# A Two-Helix Minibinder on a Pentatricopeptide Repeat Protein

## The target and its site

The target is a pentatricopeptide repeat-containing protein from Pentapetalae, possibly one domain of a longer chain. Such proteins are built from repeated pairs of helices and are best known for binding RNA. Every structure and every binding outcome described here is computed; none has been measured.

Target sequence: MKIHGLVVVLGYQSFMPVSNSLIDMYGKCFSPCSARKVFEEMGNRNEVSWCSLLFAYANSGQFSVAGEVFDSMPKRVEISWNTMIAGYARYGETELCLDLFKKMRTSSCRPDQWTFSALHECLC

Starting binder sequence: SSELKEELRMTLFIFKEVSKKFLSVYKELIRRGNEEAAKRVKAKFEKLVKNFAEIFKEIIKELKQ

Structure prediction before any mutation:
């Protein structure tokens, strides 16, 4: 996909909403490496930038890298926890899913409706 | 803490659903005479029970605070 190169030529790299949309698009297209390139070229990053990159790797089943991204996030939020838990659930990683659920409970975040839906899908 | 009570309710619901699935699968395997598969399913369920027991202990501990 050459959309990334075209957007760089047009000078968008500092415009966060466009970069975040590209990261999300690459994640949905199972291209987490391309999502990472966009993320690394950004001048500024926010919570959406981090969560989109996390989704890209988790959605592709690349949990080693997704775990590294998750651990590097400045602040882990309900969306980031649920993204990882849902990813493990989708790939049938039952023990990792439960382990992460337990960690979420000891964090500043509480399990929510999404968390329980993912856990139910994973185990039932 | 209504959030904690909701966590307990949802965790209990999921545990009940998992237990129903286990019982259904286990009974069918025993009916078919597949003792080895029945043992594996039971071992997996026992591990899940231990995990849920830990979670219930933590929720109840928080409710007492």
């Amino acid at each position: 996909m050459k959309i990334h190169g075209l957007v760089v030529v047009l000078g968008y790299q500092s415009f966060m909403p466009v970069s975040n949309s590209l990261i999300d698009m690459y994640g949905k297209c199972f291209s987490p490496c391309s999502a990472r390139k966009v993320f690394e070229e950004m001048g500024n990053r926010n919570e959406v930038s981090w969560c989109s990159l996390l989704f890209a790797y988790a959605n592709s089943g690349q949990f080693s890298v997704a775990g590294e991204v998750f651990d590097s996030m400045p602040k882990r939020v309900e969306i980031s926890w649920n993204t990882m838990i849902a990813g493990y659930a989708r790939y049938g990683e039952t023990e990792l899913c439960l382990d992460l659920f337990k960690k979420m409970r000891t964090s500043s975040c509480r399990p929510d409706q999404w968390t329980f839906s993912a856990l139910h899908e994973c185990l039932c | 803490s209504s959030e904690l009570k909701e966590e307990l309710r949802m965790t209990l619901f999921i545990f009940k659903e998992v237990s129903k699935k286990f019982l259904s699968v286990y009974k069918e395997l025993i009916r078919r005479g597949n003792e080895e598969a029945a043992k594996r399913v039971k071992a997996k369920f026992e591990k899940l029970v231990k995990n849920f027991a830990e979670i219930f202990k933590e929720i109840i501990k928080e409710l007492k605070q």

The site lies near the target's C-terminal end. One target helix offers T94, E95, L98, F101, K102 and R105; a loop carries R110, P111 and D112; a second helix offers Q113, F116, L119, H120 and L123, with C124 just beyond. The surface is therefore mixed, with greasy side chains beside a strongly basic patch.

The binder is a 65-residue minibinder that meets this site with two helices. On helix 1, E7 forms salt bridges with target R105 and R110, while M10, I14 and V18 run along F116, L119 and L123. On helix 2, K47 pairs with E95, N51 and E54 engage K102, I55 covers F101 and K102, and E62 reaches R105 and R110. Each variant below is compared with the parent sequence, the best design so far.

## Both helices against the target's helical face

The first variant combines E to D at position 17, V to Q at position 18 and I to V at position 55. Provided these substitutions are present, the binder's hold on the target is predicted to loosen. In the parent sequence, E17 lies against target H120, V18 against L123, and I55 against F101 and K102. The model finds no reliable placement for the replacements. Polar glutamine is probably a poor match for greasy L123, though the three changes cannot be separated. The parent sequence stays.

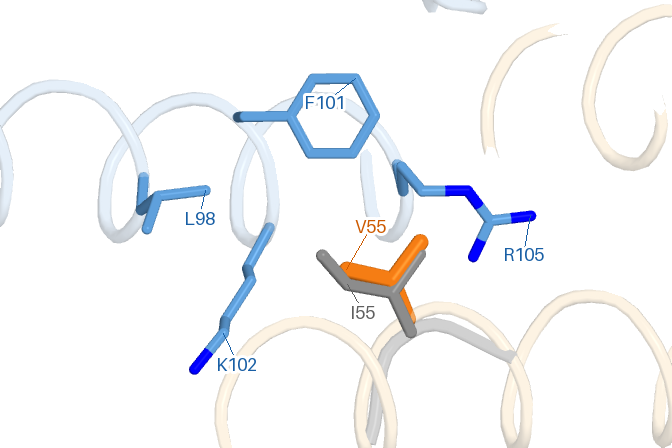
I to V at position 55 of the binder, laid onto the earlier design's pose near target L98, F101, K102 and R105; the old side chain is gray, the new one orange and the target blue. In every panel, a dashed line is a polar contact in that particular model; some don't hold up in repeat predictions, and the text doesn't count them.

The next variant pairs K to E at position 21 with N to D at position 51. If the binder is given both, it will likely bind the target worse. K21 rests on target C124, while N51 packs against L98 and K102 and hydrogen-bonds to K102. The new contacts are unresolved. Aspartate could in principle attract K102, so charge alone does not explain the loss. The parent sequence is kept.

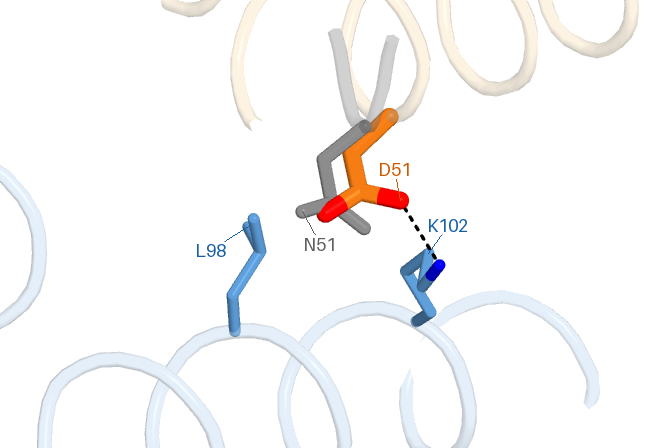
N to D at position 51 of the binder, beside target L98 and K102.

L to Y at position 4 is now joined by F to I at position 52. Introducing the pair into the binder is predicted to decrease its affinity for the target. L4 only grazes target R105 and R110, whereas F52 packs on L123. Isoleucine is still greasy but lacks the aromatic ring, which may matter at L123; the tyrosine could equally be at fault. The parent sequence is unchanged.

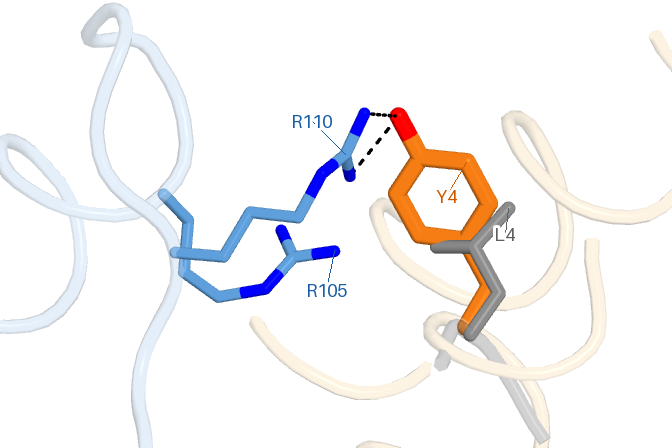
L to Y at position 4 of the binder, near target R105 and R110.

Three substitutions follow together: L to I at position 4, E to Q at position 7 and E to Y at position 62. For this variant, the predicted binding affinity declines. Both glutamates form salt bridges with target R105 and R110, and E7 also packs on P111 and F116. Neither glutamine nor tyrosine carries the negative charge that the arginines meet in the parent sequence, a likely reason for the loss. The parent sequence carries on.

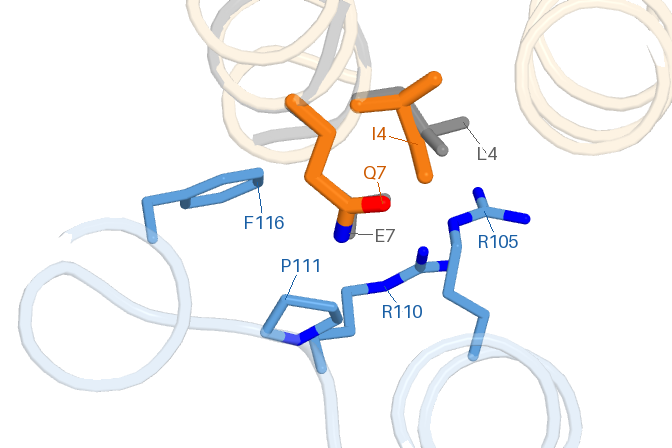
E to Q at position 7 and L to I at position 4 of the binder, laid onto the earlier design's pose by target R105, R110, P111 and F116.

## The F116 ridge and its neighbors

The next variant carries I to V at position 14 and K to Q at position 47. On a quick pass, the combination seems to hurt predicted binding. I14 packs on target F116 and L119; K47 forms a salt bridge with E95. Valine keeps the greasy character, but glutamine gives up the positive charge facing E95, so the second change is the easier one to suspect. That remains an inference, and the parent sequence stands.

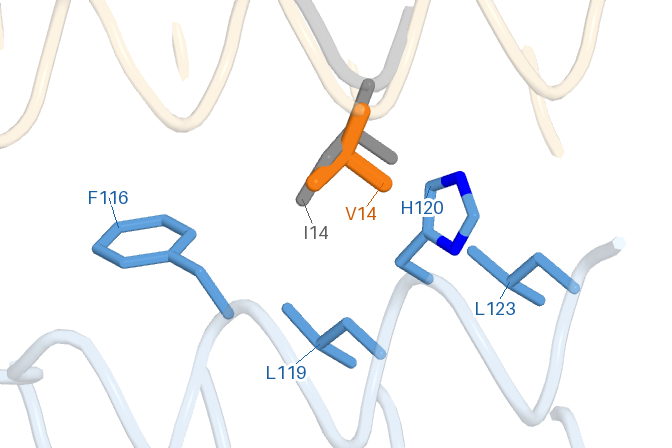
I to V at position 14 of the binder, facing target F116, L119, H120 and L123.

Position 14 changes again, this time I to N, alongside I to L at position 59. Provided both are present, the binder's hold on the target is expected to loosen. I14 sits against target F116 and L119, and I59 against R105. Asparagine puts a polar group where the parent sequence has a greasy one, which probably suits F116 and L119 poorly. Leucine's share is unknown. The parent sequence remains.

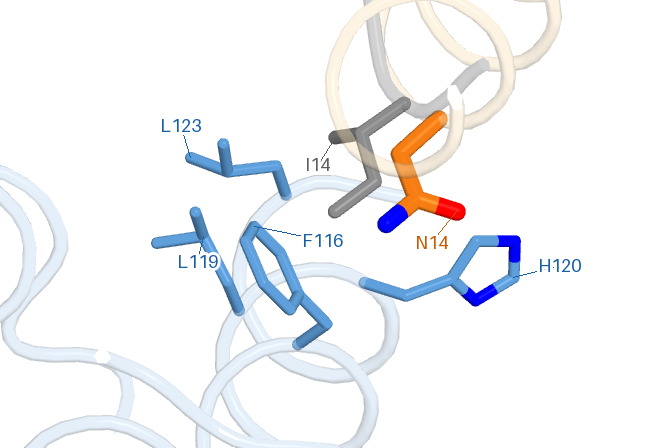
I to N at position 14 of the binder, laid onto the earlier design's pose against target F116, L119, H120 and L123.

E to V at position 7 is next, with F to Q at position 52. If the binder is given these substitutions, it will likely bind the target worse. The parent sequence has E7 bridging to target R105 and R110 and F52 packed on L123. Valine cannot form a salt bridge, and this may be part of the cost, though F52 changes too. The parent sequence is retained.

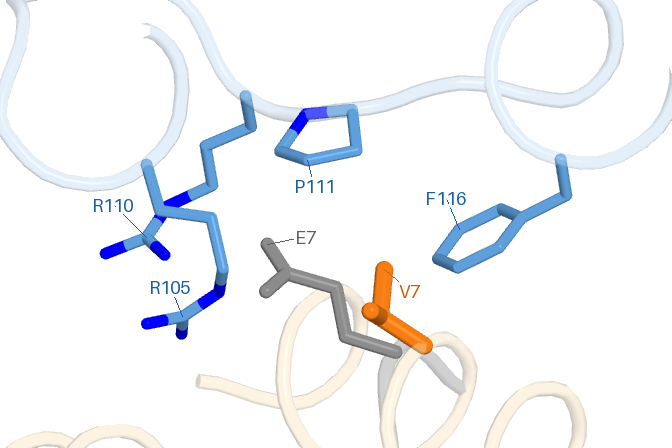
E to V at position 7 of the binder, laid onto the earlier design's pose near target R105, R110, P111 and F116.

A further variant places Y at position 7 in place of E, and V at position 55 in place of I. Introducing them into the binder is predicted to decrease its affinity for the target. Tyrosine could offer an aromatic surface to target P111 and F116, but it lacks the charge that E7 presents to R105 and R110. I55, which covers F101 and K102, is trimmed at the same time, so the blame cannot be assigned. The parent sequence holds its place.

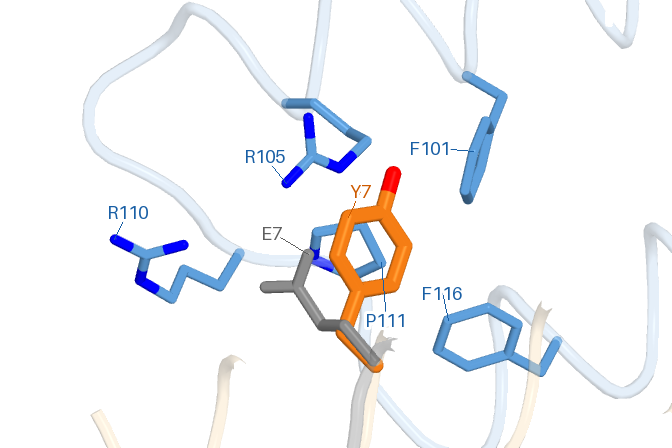
E to Y at position 7 of the binder, laid onto the earlier design's pose near target F101, R105, R110, P111 and F116.

## K102 and the arginine pair

K to E at position 5 and N to A at position 51 form the next variant. Its predicted binding affinity declines. K5 has no steady contact with the target, while N51 packs on L98 and K102 and hydrogen-bonds to K102. Alanine's side chain cannot make that hydrogen bond, a plausible reason for the result, though the charge reversal at position 5 is not excluded. The parent sequence persists.

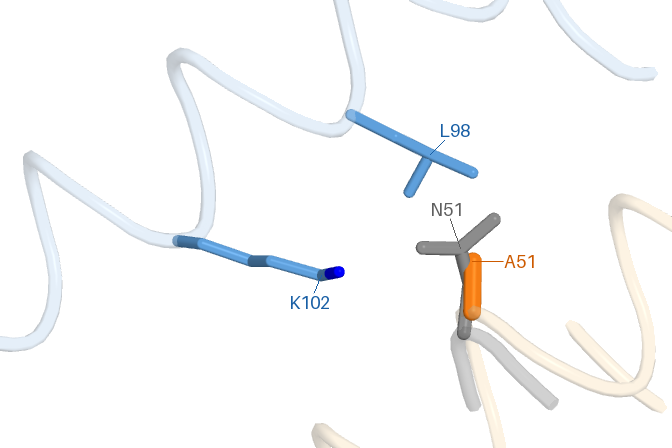
N to A at position 51 of the binder, by target L98 and K102.

M to K at position 10 now accompanies I to F at position 14. At first look, the two together seem to hurt predicted binding. M10 packs on target F116, and I14 on F116 and L119. Lysine brings a charge to a greasy contact, probably an unfavorable trade; whether the larger phenylalanine also costs something is left open. The parent sequence is not replaced.

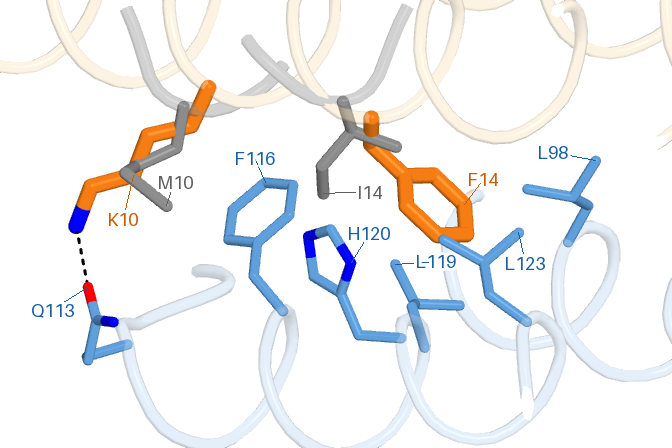
I to F at position 14 and M to K at position 10 of the binder, facing target L98, Q113, F116, L119, H120 and L123.

The following variant has E to L at position 7 and E to S at position 58. With both in place, the binder's hold on the target is predicted to loosen. E7 has its salt bridges to target R105 and R110, and E58 only brushes R105. The variant removes two negative charges beside a basic patch, which likely weakens the electrostatic match. The parent sequence continues.

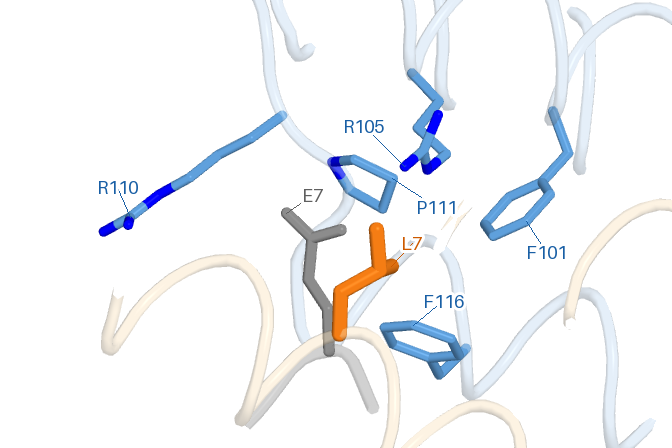
E to L at position 7 of the binder, near target F101, R105, R110, P111 and F116.

E to M at position 7 is combined with I to P at position 59. A binder given this pair will likely bind the target worse. E7 engages R105 and R110 of the target, and I59 packs on R105. Proline is generally disruptive inside a helix, so it may disturb helix 2 itself, but the loss of E7 is an equally open explanation. The parent sequence stays in use.

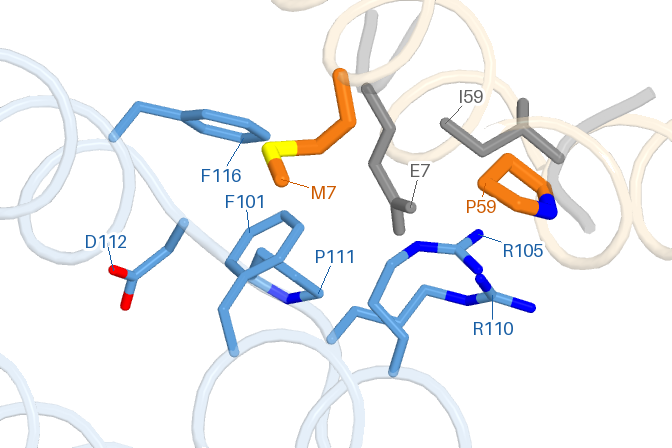
E to M at position 7 and I to P at position 59 of the binder, laid onto the earlier design's pose near target F101, R105, R110, P111, D112 and F116.

## The D112 edge and the T94 side

The next variant changes E to F at position 6 and L to I at position 48. Introducing both into the binder is predicted to increase its affinity for the target by a large margin. E6 has no steady partner; F6 packs on target D112, Q113 and F116. L48 lightly touches T94, L98 and L123, while I48 packs on T94 and L123. N51 loses its packing on K102. The added aromatic surface near F116 probably helps, although the pair was not separated. This variant becomes the parent sequence.

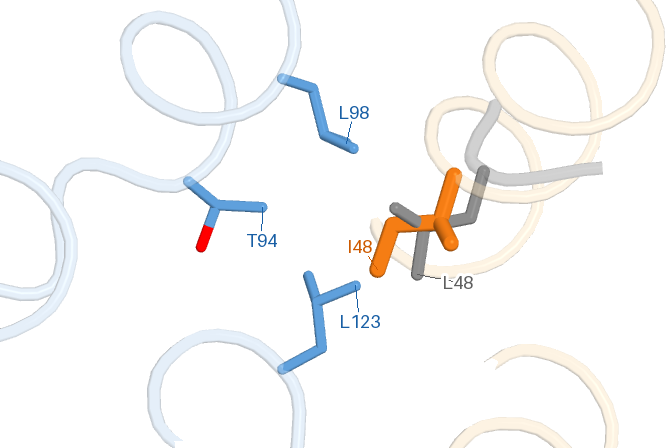
L to I at position 48 of the binder, near target T94, L98 and L123.

E to T at position 17 and I to W at position 48 are then introduced. For this variant, the predicted binding affinity declines sharply. In the new parent sequence, E17 just touches target H120 and C124, and I48 packs on T94 and L123. Tryptophan is much bulkier than isoleucine and may not fit there, but no dependable pose shows this. The parent sequence, with F6 and I48, is kept.

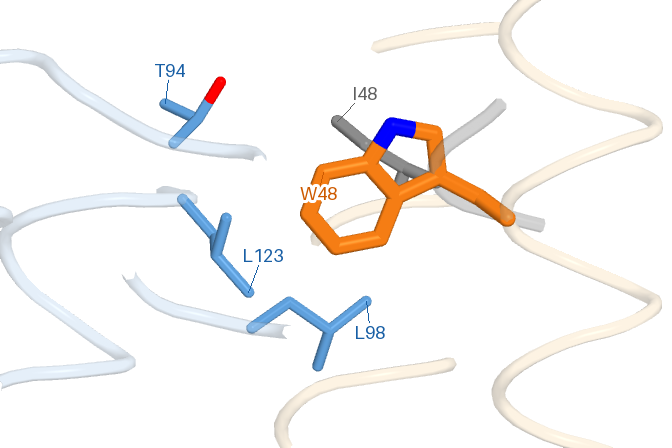
I to W at position 48 of the binder, by target T94, L98 and L123.

## The R110–P111 loop and helix 1

E to Q at position 3 comes with E to T at position 58. The pair seems to help predicted binding, and by a large margin. E3 has no steady contact, whereas Q3 packs on target R110 and hydrogen-bonds to the backbone of P111. E58 barely meets R105; T58 hydrogen-bonds to it. These new polar contacts probably contribute, even though two negative charges are gone. Both substitutions join the parent sequence.

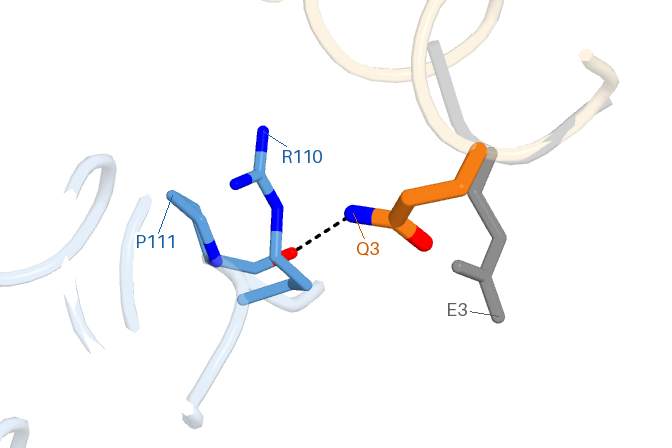
E to Q at position 3 of the binder, beside target R110 and P111.

The next variant has E to I at position 7 and I to T at position 55. Provided both are present, the binder's hold on the target is predicted to loosen greatly. E7 still bridges to target R105 and R110, and I55 still covers F101 and K102. Isoleucine offers the arginines no charge, a likely part of the loss, with the smaller, more polar threonine also in question. The parent sequence is left as it was.

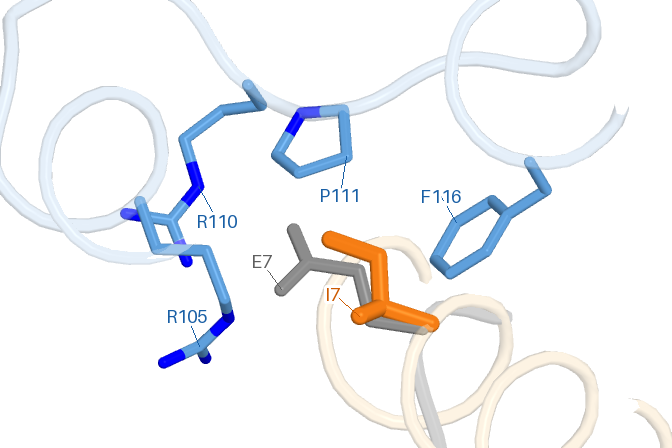
E to I at position 7 of the binder, laid onto the earlier design's pose near target R105, R110, P111 and F116.

I to V at position 14, V to A at position 18 and E to K at position 46 are made together. A binder given all three will likely bind the target better, a plain gain. V14 keeps the contacts of I14 with target F116, L119 and H120, and A18 stays on L123. K46, like E46, has no steady contact. Elsewhere, E17 gains a hydrogen bond to H120 and F52 packs on L98. The smaller side chains may allow a better fit, but the contacts do not show which change matters. All three are carried forward.

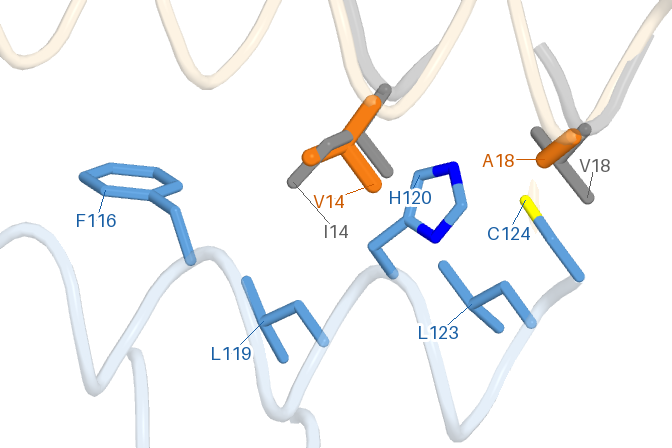
I to V at position 14 and V to A at position 18 of the binder, near target F116, L119, H120, L123 and C124.

## The finished interface

This last variant is the overall best, predicted to bind far better than the starting design.

Final binder sequence: SSQLKFELRMTLFVFKEASKKFLSVYKELIRRGNEEAAKRVKAKFKKIVKNFAEIFKTIIKELKQ

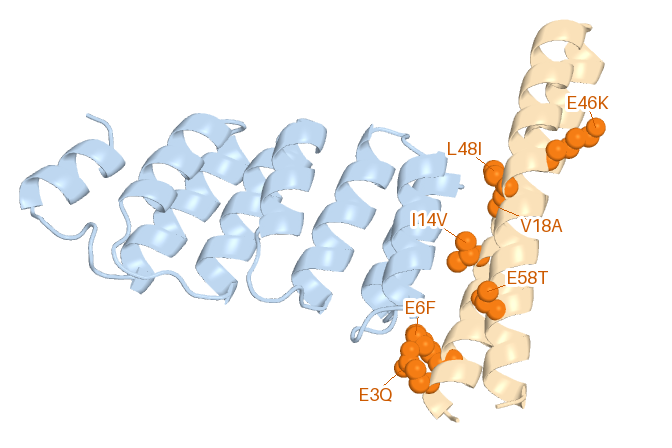
The whole final complex, with the target pale blue, the binder pale orange and the side chains that differ from the start shown as orange spheres.

## What this target wants from a binder

The predictions favor negative charge facing target R105 and R110. E7 is the clearest case: Q, V, Y, L, M and I all accompany losses there, though always with another substitution. E62 plays a similar part, and E54 pairs with K102. Not every nearby glutamate is needed, since Q3 and T58 belong to a strongly improved variant.

Along F116, L119 and L123, the predictions favor greasy side chains of modest size. V14 and A18 sit in the best design, so the earlier loss with V14 cannot be pinned on valine alone. Polar or charged replacements at positions 10, 14 and 18 appear only in weaker variants. F6 adds useful contact near D112 and F116, and F52 is best left aromatic on present evidence.

On helix 2, N51 suits L98 and K102, I55 suits F101 and K102, and I48 is favored over tryptophan beside L123, all with the doubt that comes from paired changes. Proline at position 59 is a risk to avoid. Above all, the predictions favor keeping the charged contacts and the greasy ridge intact while adding contacts from positions that have none.